A valine on one strand of ArsD, an arsenical resistance operon repressor from Lentisphaerota, offered its backbone as a hydrogen-bonding partner to a nanobody. Around it lay hydrophobic side chains and a largely acidic rim.

Target sequence: MKTLKIYDPPMCCSTGVCGPSVNSELVSFAGTVNGLKKAGINVERYNLSQQPQAFVMNPEVQRFLKEKGQQGLPIIFFNDDVAFEGRYPSRQELLDIVNIDSFPSENCKCKEGSKCCSGN

Starting nanobody: QVQLVESGGGSVQAGGSLRLSCVASGDTYSIRAMGWFRQAPGKEREGVAALYVRDGTTYYADSVKGRFTVSLDNAKNTVYLQMNSLKPEDTALYYCAASRLILPFLRYPERIQYWGQGTQVTVSA

Predicted structure:
């Protein structure tokens, strides 16, 4: 089962819509995550102010916080491996993360500074 | 922080072999992927080979597949690049790289946190 675990910095909400302000990065990220849930990805999402127990219970997150502090968040795990940190991934980055198994078998040739092989 | 130090570069005739080494030091627990990039004069840096630490999965650029092998010695925190059947086109400055992320290593070089200074490989005809 593919599992995405998202550890957000302290904030009033994870949706990117807090009072009169809209954080477009968070709104876009939330939309991508919702699409992944509909596609059958198991998603767990926590923020430090509302679910501090989840941060305490994850030794990798505790080590990350000791090293980087809470200003280093977010940290994102895919199948319990660190996939992204320090900012929210773009839609394409998140899709590539959850499809990482397809990349281990990729045998394409990278051409002259262009993207690797698959006609992307 | 992580420091990467490459060694093993040099000059060799076409058809020959070299083995590059890259020793990682510092907070190596955080490393999720390691690998090699290269840059020939006047060309853009390109991915060569990568290895994911947890499962040992490897990737290669098509131009080196079957000739180069990336491997990891966890006990020494050292990644190797065994280069066989070398061609003049392989002449380049070879960089060791390491990432804290499992994001596809060779596809997202801009997300790579740690780079070595490079070791020169020269293949003469």
């Amino acid at each position: 089962m593919k599992t995405l675990k998202i550890y957000d910095p302290p904030m009033c909400c994870s949706t990117g819509v807090c009072g009169p302000s809209v954080n477009s990065e968070l709104v876009s990220f939330a939309g991508t995550v919702n699409g992944l849930k509909k596609a059958g990805i198991n998603v767990e999402r926590y923020n430090l102010s509302q679910q501090p127990q989840a941060f305490v219970m994850n030794p990798e997150v505790q080590r990350f916080l000791k090293e980087k502090g809470q200003q280093g968040l977010p940290i994102i795990f895919f199948n319990d491996d660190v996939a992204f940190e320090g900012r929210y991934p773009s839609r394409q980055e998140l899709l590539d993360i959850v499809n990482i198994d397809s990349f281990p078998s990729e045998n394409c040739k990278c051409k002259e500074g262009s993207k690797c092989c698959s006609g992307n | 922080q992580v420091q990467l130090v490459e060694s093993g570069g040099g000059s060799v005739q076409a058809g020959g072999s070299l083995r590059l080494s890259c020793v990682a030091s510092g907070d190596t627990y955080s490393i999720r992927a390691m690998g090699w990039f290269r840059q020939a004069p006047g060309k853009e840096r390109e991915g060569v080979a990568a290895l994911y630490v947890r499962d040992g999965t490897t990737y290669y650029a098509d131009s080196v597949k079957g000739r180069f092998t990336v491997s990891l010695d966890n006990a020494k925190n050292t990644v190797y690049l065994q280069m066989n059947s070398l061609k003049p086109e392989d002449t380049a400055l070879y960089y060791c790289a390491a990432s804290r992320l499992i994001l596809p290593f060779l596809r997202y070089p801009e997300r790579i946190q740690y780079w070595g200074q490079g070791t020169q490989v020269t293949v003469s005809a």

All structures and effects on binding described here came from computational prediction, not laboratory measurement. Residues are numbered sequentially along each chain, without an antibody scheme. Each design was built on, and compared with, the best one so far, called the parent sequence.

## Design 1

Y29R, Y59R and Y108P together seemed to diminish predicted affinity. The binder's Tyr29 had hydrogen-bonded to target Arg63, its Tyr59 had rested against target Phe103 and Pro104, and its Tyr108 had lain along target Glu93 and Asp96, hydrogen-bonding to the latter. The variant could not be placed reliably, and no single lost ring could be blamed.

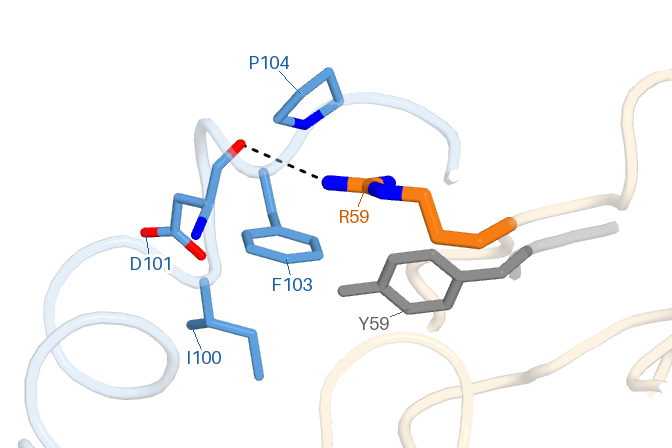
Y59R near target Ile100, Phe103 and Pro104, with the old side chain gray, the new one orange and target residues blue. Only one of the repeated predictions is pictured each time, with dashes for its possible hydrogen bonds; the text counts only contacts that most of the models share.

## Design 2

L103D yielded a binder predicted to grip less firmly than the parent sequence. In CDR3, the third binding loop, Leu103 had nestled against target Phe84, Glu93 and Ile97. No dependable pose emerged, but aspartate presumably suited neither the hydrophobic neighbours nor the nearby negative charge.

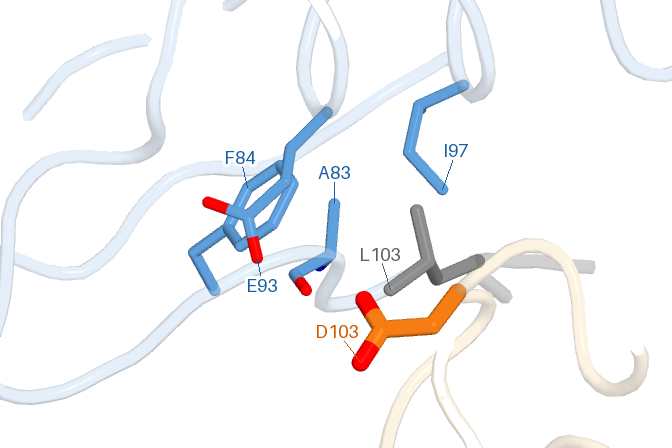
L103D beside target Phe84, Glu93 and Ile97.

## Design 3

The I102F, Y108H variant was predicted to bind worse. The binder's Ile102 had touched target Phe78, Asp81 and Ala83 while its backbone hydrogen-bonded to that of target Val82. Phenylalanine may have crowded this pairing, or histidine may have fallen short of target Asp96. The uncertain pose left both possibilities open.

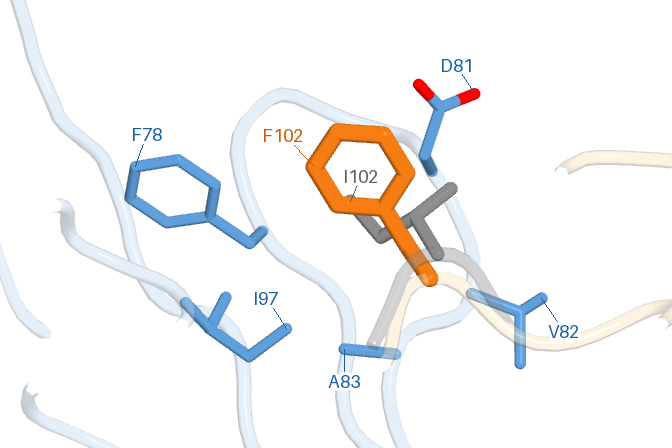
I102F among target Phe78, Asp81, Val82 and Ala83.

## Design 4

With L103R and R107Y, the modelled grip loosened sharply, and no clear pose remained. The first substitution brought charge to the hydrophobic patch at target Phe84 and Ile97, probably a poor match, as with aspartate. The second removed the binder's salt bridge from Arg107 to target Asp96, so the blame could not be divided.

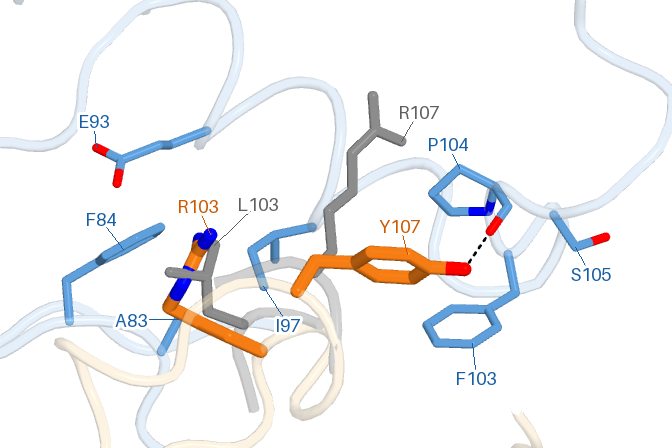
L103R and R107Y with target Phe84, Glu93, Ile97 and Phe103.

## Design 5

R100V with P104W seemed to lower predicted affinity. In CDR3, Arg100 had formed a salt bridge with target Glu85, and Pro104 had sat against target Asp96, Ile100 and Phe103. Valine cannot pair charges, and tryptophan adds bulk while removing proline's backbone restraint. Either might explain why the complex was poorly defined.

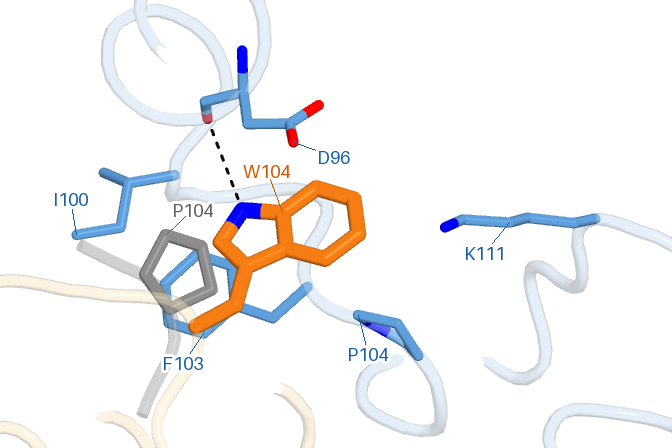
P104W near target Asp96, Ile100 and Phe103.

## Design 6

Y52D and R111K gave a binder expected to hold the target far less firmly, with no trustworthy pose. Tyr52 in CDR2 had leaned on target Ile100, and Arg111 in CDR3 on target Arg87. Lysine preserved the charge, so the new aspartate, close to an acidic surface, was the likelier culprit, although it was not tested alone.

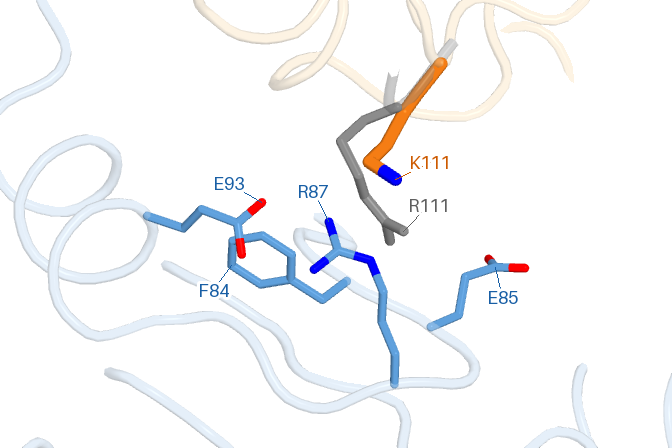
R111K near target Glu85, Arg87 and Glu93.

## Design 7

The R32D variant bound worse in the prediction. Arg32 in CDR1 had formed salt bridges with target Glu60 and Asp81 and touched Val82. Aspartate made no lasting contact, and the binder shifted. A short acid facing other acids probably replaced attraction with repulsion.

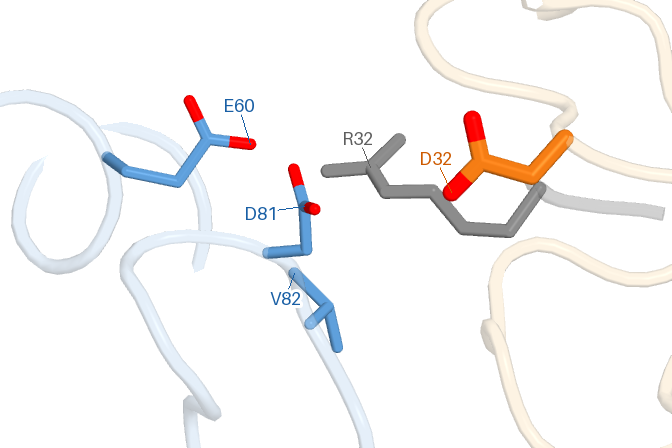
R32D opposite target Glu60, Asp81 and Val82.

## Design 8

R100E and I102F loosened the predicted grip and left the pose unresolved. The binder's bridge to target Glu85 gave way to a like charge, while phenylalanine again had to fit beside target Phe78. Any attraction between the new glutamate and target Lys68 apparently did not compensate.

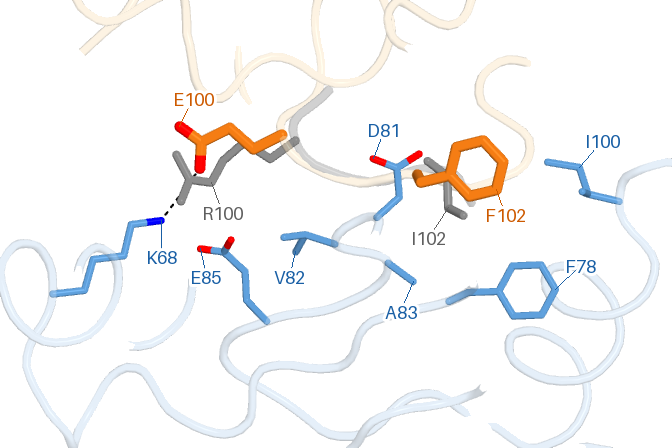
I102F and R100E with target Lys68, Phe78, Val82 and Glu85.

## Design 9

R100K alone seemed to weaken predicted binding. The binder's Arg100 had reached target Glu85 despite the nearby positive Lys68, whereas the lysine variant found no convincing placement. Charge alone thus appeared insufficient. Arginine's longer reach and broad, hydrogen-bonding guanidinium group may have mattered.

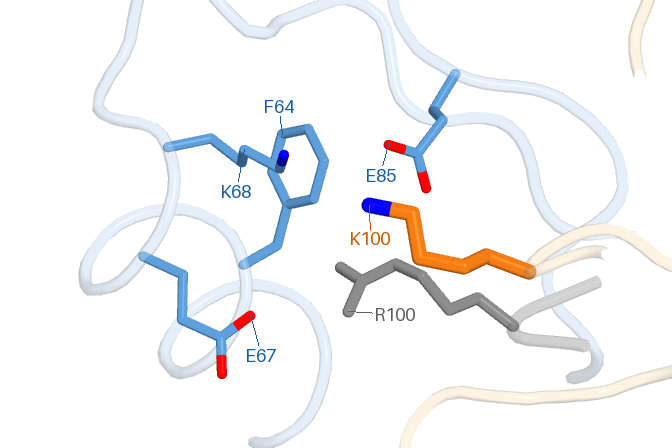
R100K near target Glu67, Lys68 and Glu85.

## Design 10

L101N produced a binder predicted to grip more firmly, and it became the parent sequence. Leu101 in CDR3 had lain across target Ala83, Phe84 and Glu85, whereas asparagine sat against Val82 and Ala83. The pose shifted, and the binder's Pro104 lost touch with target Ile100. A more compact, polar residue perhaps let the loop settle better along the strand.

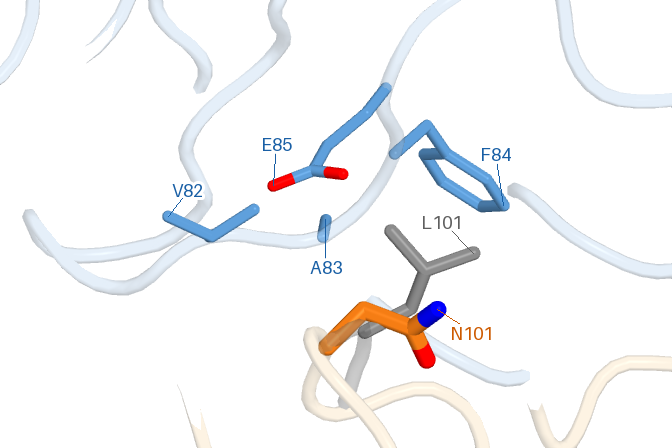
L101N along target Val82, Ala83, Phe84 and Glu85.

## Design 11

The S30T, R107H variant was predicted to bind better, and both substitutions were carried forward. In CDR1, Ser30 had made no lasting contact, and threonine only grazed target Glu67. In CDR3, histidine gave up arginine's salt bridge to target Asp96 and rested on target Phe103. These contacts did not clearly explain the gain.

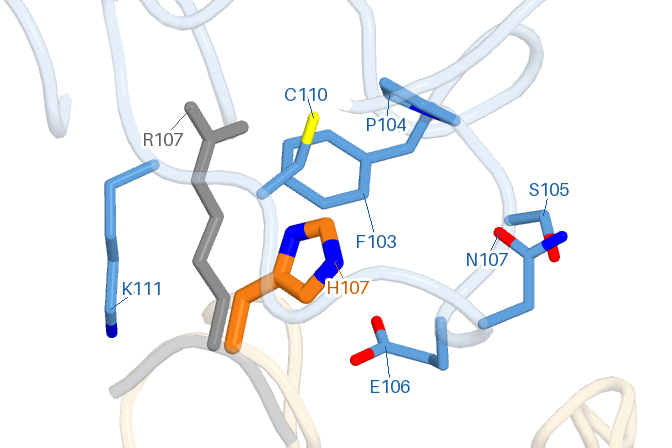
R107H beside target Phe103, Pro104 and Ser105.

## Design 12

Under H107R and Y108N, the computed grip slackened greatly and the pose became unreliable. The binder's His107 had touched target Phe103, while its Tyr108 had covered target Glu93 and hydrogen-bonded to Asp96. Arginine had been tolerated before, so suspicion fell on asparagine, which lacks tyrosine's reach and flat surface.

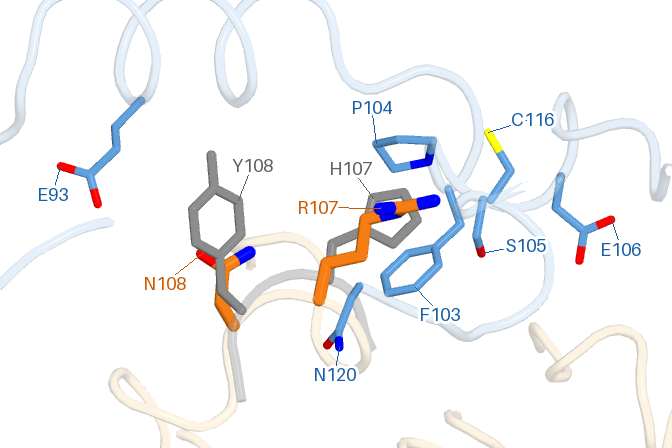
H107R and Y108N near target Glu93, Phe103 and Pro104.

## Design 13

R100Y seemed to cut predicted affinity severely. In this parent sequence, Arg100 formed salt bridges with both target Glu67 and Glu85. Neutral tyrosine could replace neither, and no well-defined complex emerged. Together with the lysine result, this suggested a need for both the charge and the shape of arginine.

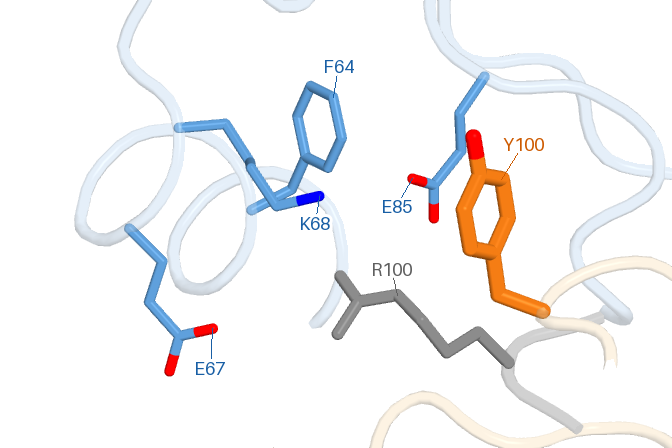
R100Y among target Phe64, Glu67, Lys68 and Glu85.

## Design 14

T30D, I102L and H107R yielded a binder expected to grip much less firmly, in no settled pose. Aspartate introduced an acid near target Glu67, and arginine replaced the ring on target Phe103. Leucine moved the branch point of a side chain fitted against target Phe78, Asp81, Ala83 and Ile97. Repulsion and altered packing were both plausible causes.

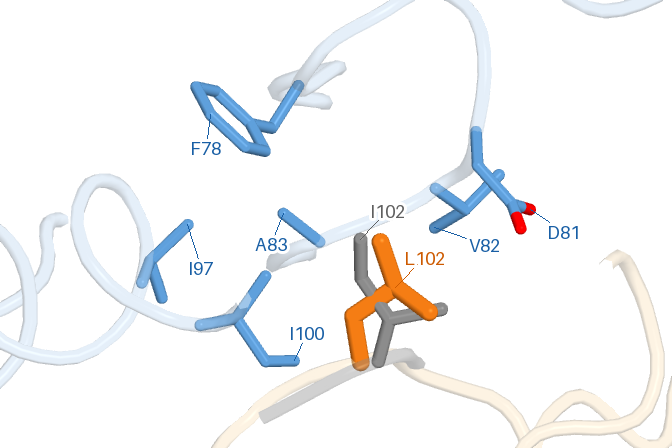
I102L with target Phe78, Val82, Ala83 and Ile97.

## Design 15

The N101S, H107K variant bound better in the model and became the parent sequence. Where the binder's Asn101 had simply touched target Ala83, serine hydrogen-bonded to its backbone. Lysine left target Phe103 and restored a salt bridge to Asp96. The pose shifted, and the binder's Pro104 also parted from target Phe103. Either new polar interaction could have helped.

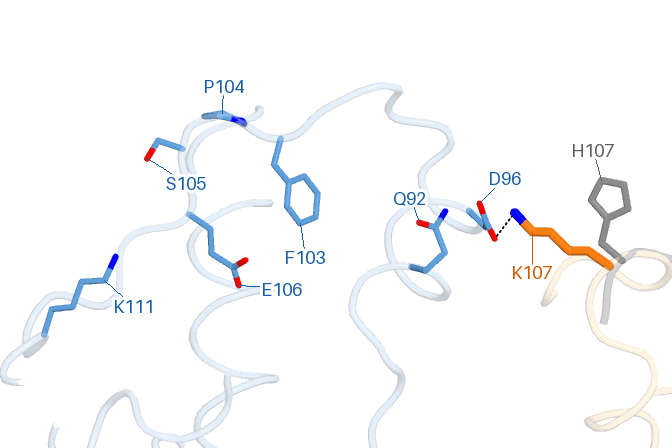
H107K near target Gln92, Asp96 and Phe103.

## Design 16

With I102E and K107R, the predicted grip loosened drastically, leaving no credible pose. Glutamate put a negative charge where the binder's Ile102 had met target Phe78, Ile97 and the acidic Asp81. This was probably the greater cost, since arginine, like the lysine it replaced, had been able to pair with target Asp96.

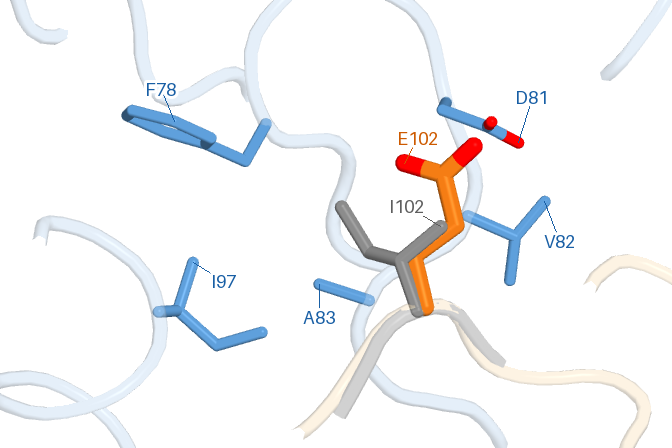
I102E, laid onto the earlier design's pose, among target Phe78, Asp81, Val82 and Ile97.

## Design 17

A33Q, Y52R and F105M seemed to enhance predicted affinity, and all were kept. The binder's Tyr52 had by now lost steady contact, but arginine lay against target Ile100 and formed a salt bridge with target Asp101. Binder positions 33 and 105 made no lasting contact before or after.

As the pose shifted, the binder's Ser101 settled against target Val82 and Ala83, and its Asp55 came near the like-charged target Asp101. Its Ile102 lost target Ala83, and its Pro104 lost target Asp96. The new salt bridge was a plausible source of the gain, though never isolated.

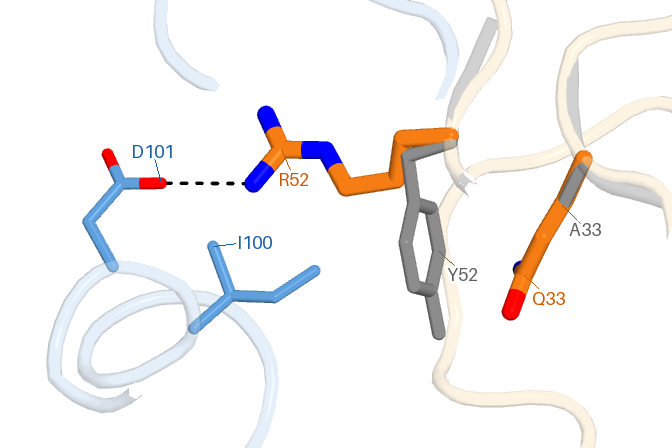
Y52R and A33Q with target Ile100 and Asp101, the old binder laid onto the new pose.

## Design 18

R111T gave a binder predicted to grip about as firmly as the parent sequence, which was retained. Arg111 in CDR3 had bridged to target Glu93 while pressing against the like-charged Arg87. Threonine only brushed both, and the binder's Ile102 regained target Ala83. Lost attraction and relieved repulsion may have cancelled.

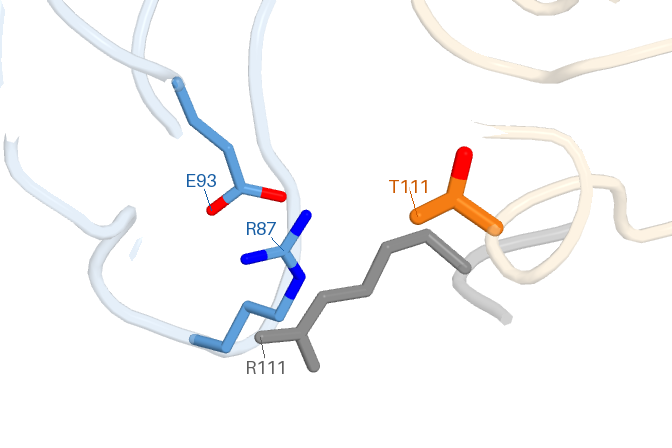
R111T near target Arg87 and Glu93.

## What the predictions favored

Design 17 was the best overall, with a confidently modelled interface and far better predicted binding than the start. It carried S30T, A33Q, Y52R, L101S, F105M and R107K.

Final sequence: QVQLVESGGGSVQAGGSLRLSCVASGDTYTIRQMGWFRQAPGKEREGVAALRVRDGTTYYADSVKGRFTVSLDNAKNTVYLQMNSLKPEDTALYYCAASRSILPMLKYPERIQYWGQGTQVTVSA

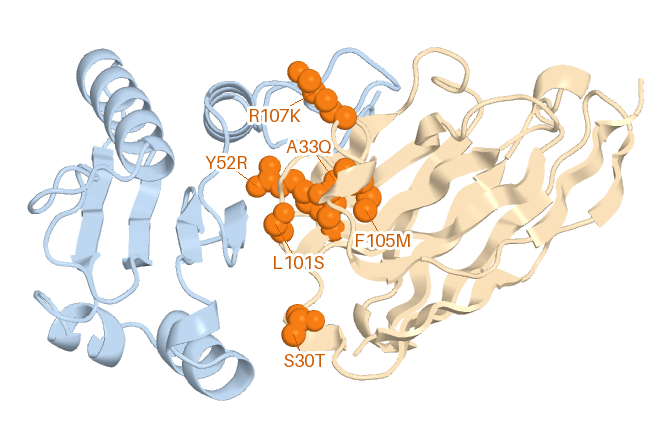
The final complex, with the target pale blue, the binder pale orange and side chains that differ from the start as orange spheres.

The predictions favored a hydrophobic centre in CDR3, with Ile102 against target Phe78 and Ile97, its backbone paired with target Val82, and Leu103 against target Phe84. Beside them, binder position 101 did best with a small polar residue able to reach the backbone of target Ala83.

Around this centre, they favored positive side chains facing the target's acids: binder Arg32 and Arg54 at Glu60 and Asp81, binder Arg100 at Glu67 and Glu85, and binder Arg52 at Asp101. Target Asp96 was served by the binder's Lys107 and Tyr108, although position 107 also accepted histidine, and position 111 could do without its charge.

The predictions argued against an acid at binder position 32, charge at 102 or 103, and replacing Arg100, even with lysine. Every design that altered the binder's Ile102 or Tyr108 also fared worse, though always alongside other substitutions, so keeping both was the safer choice.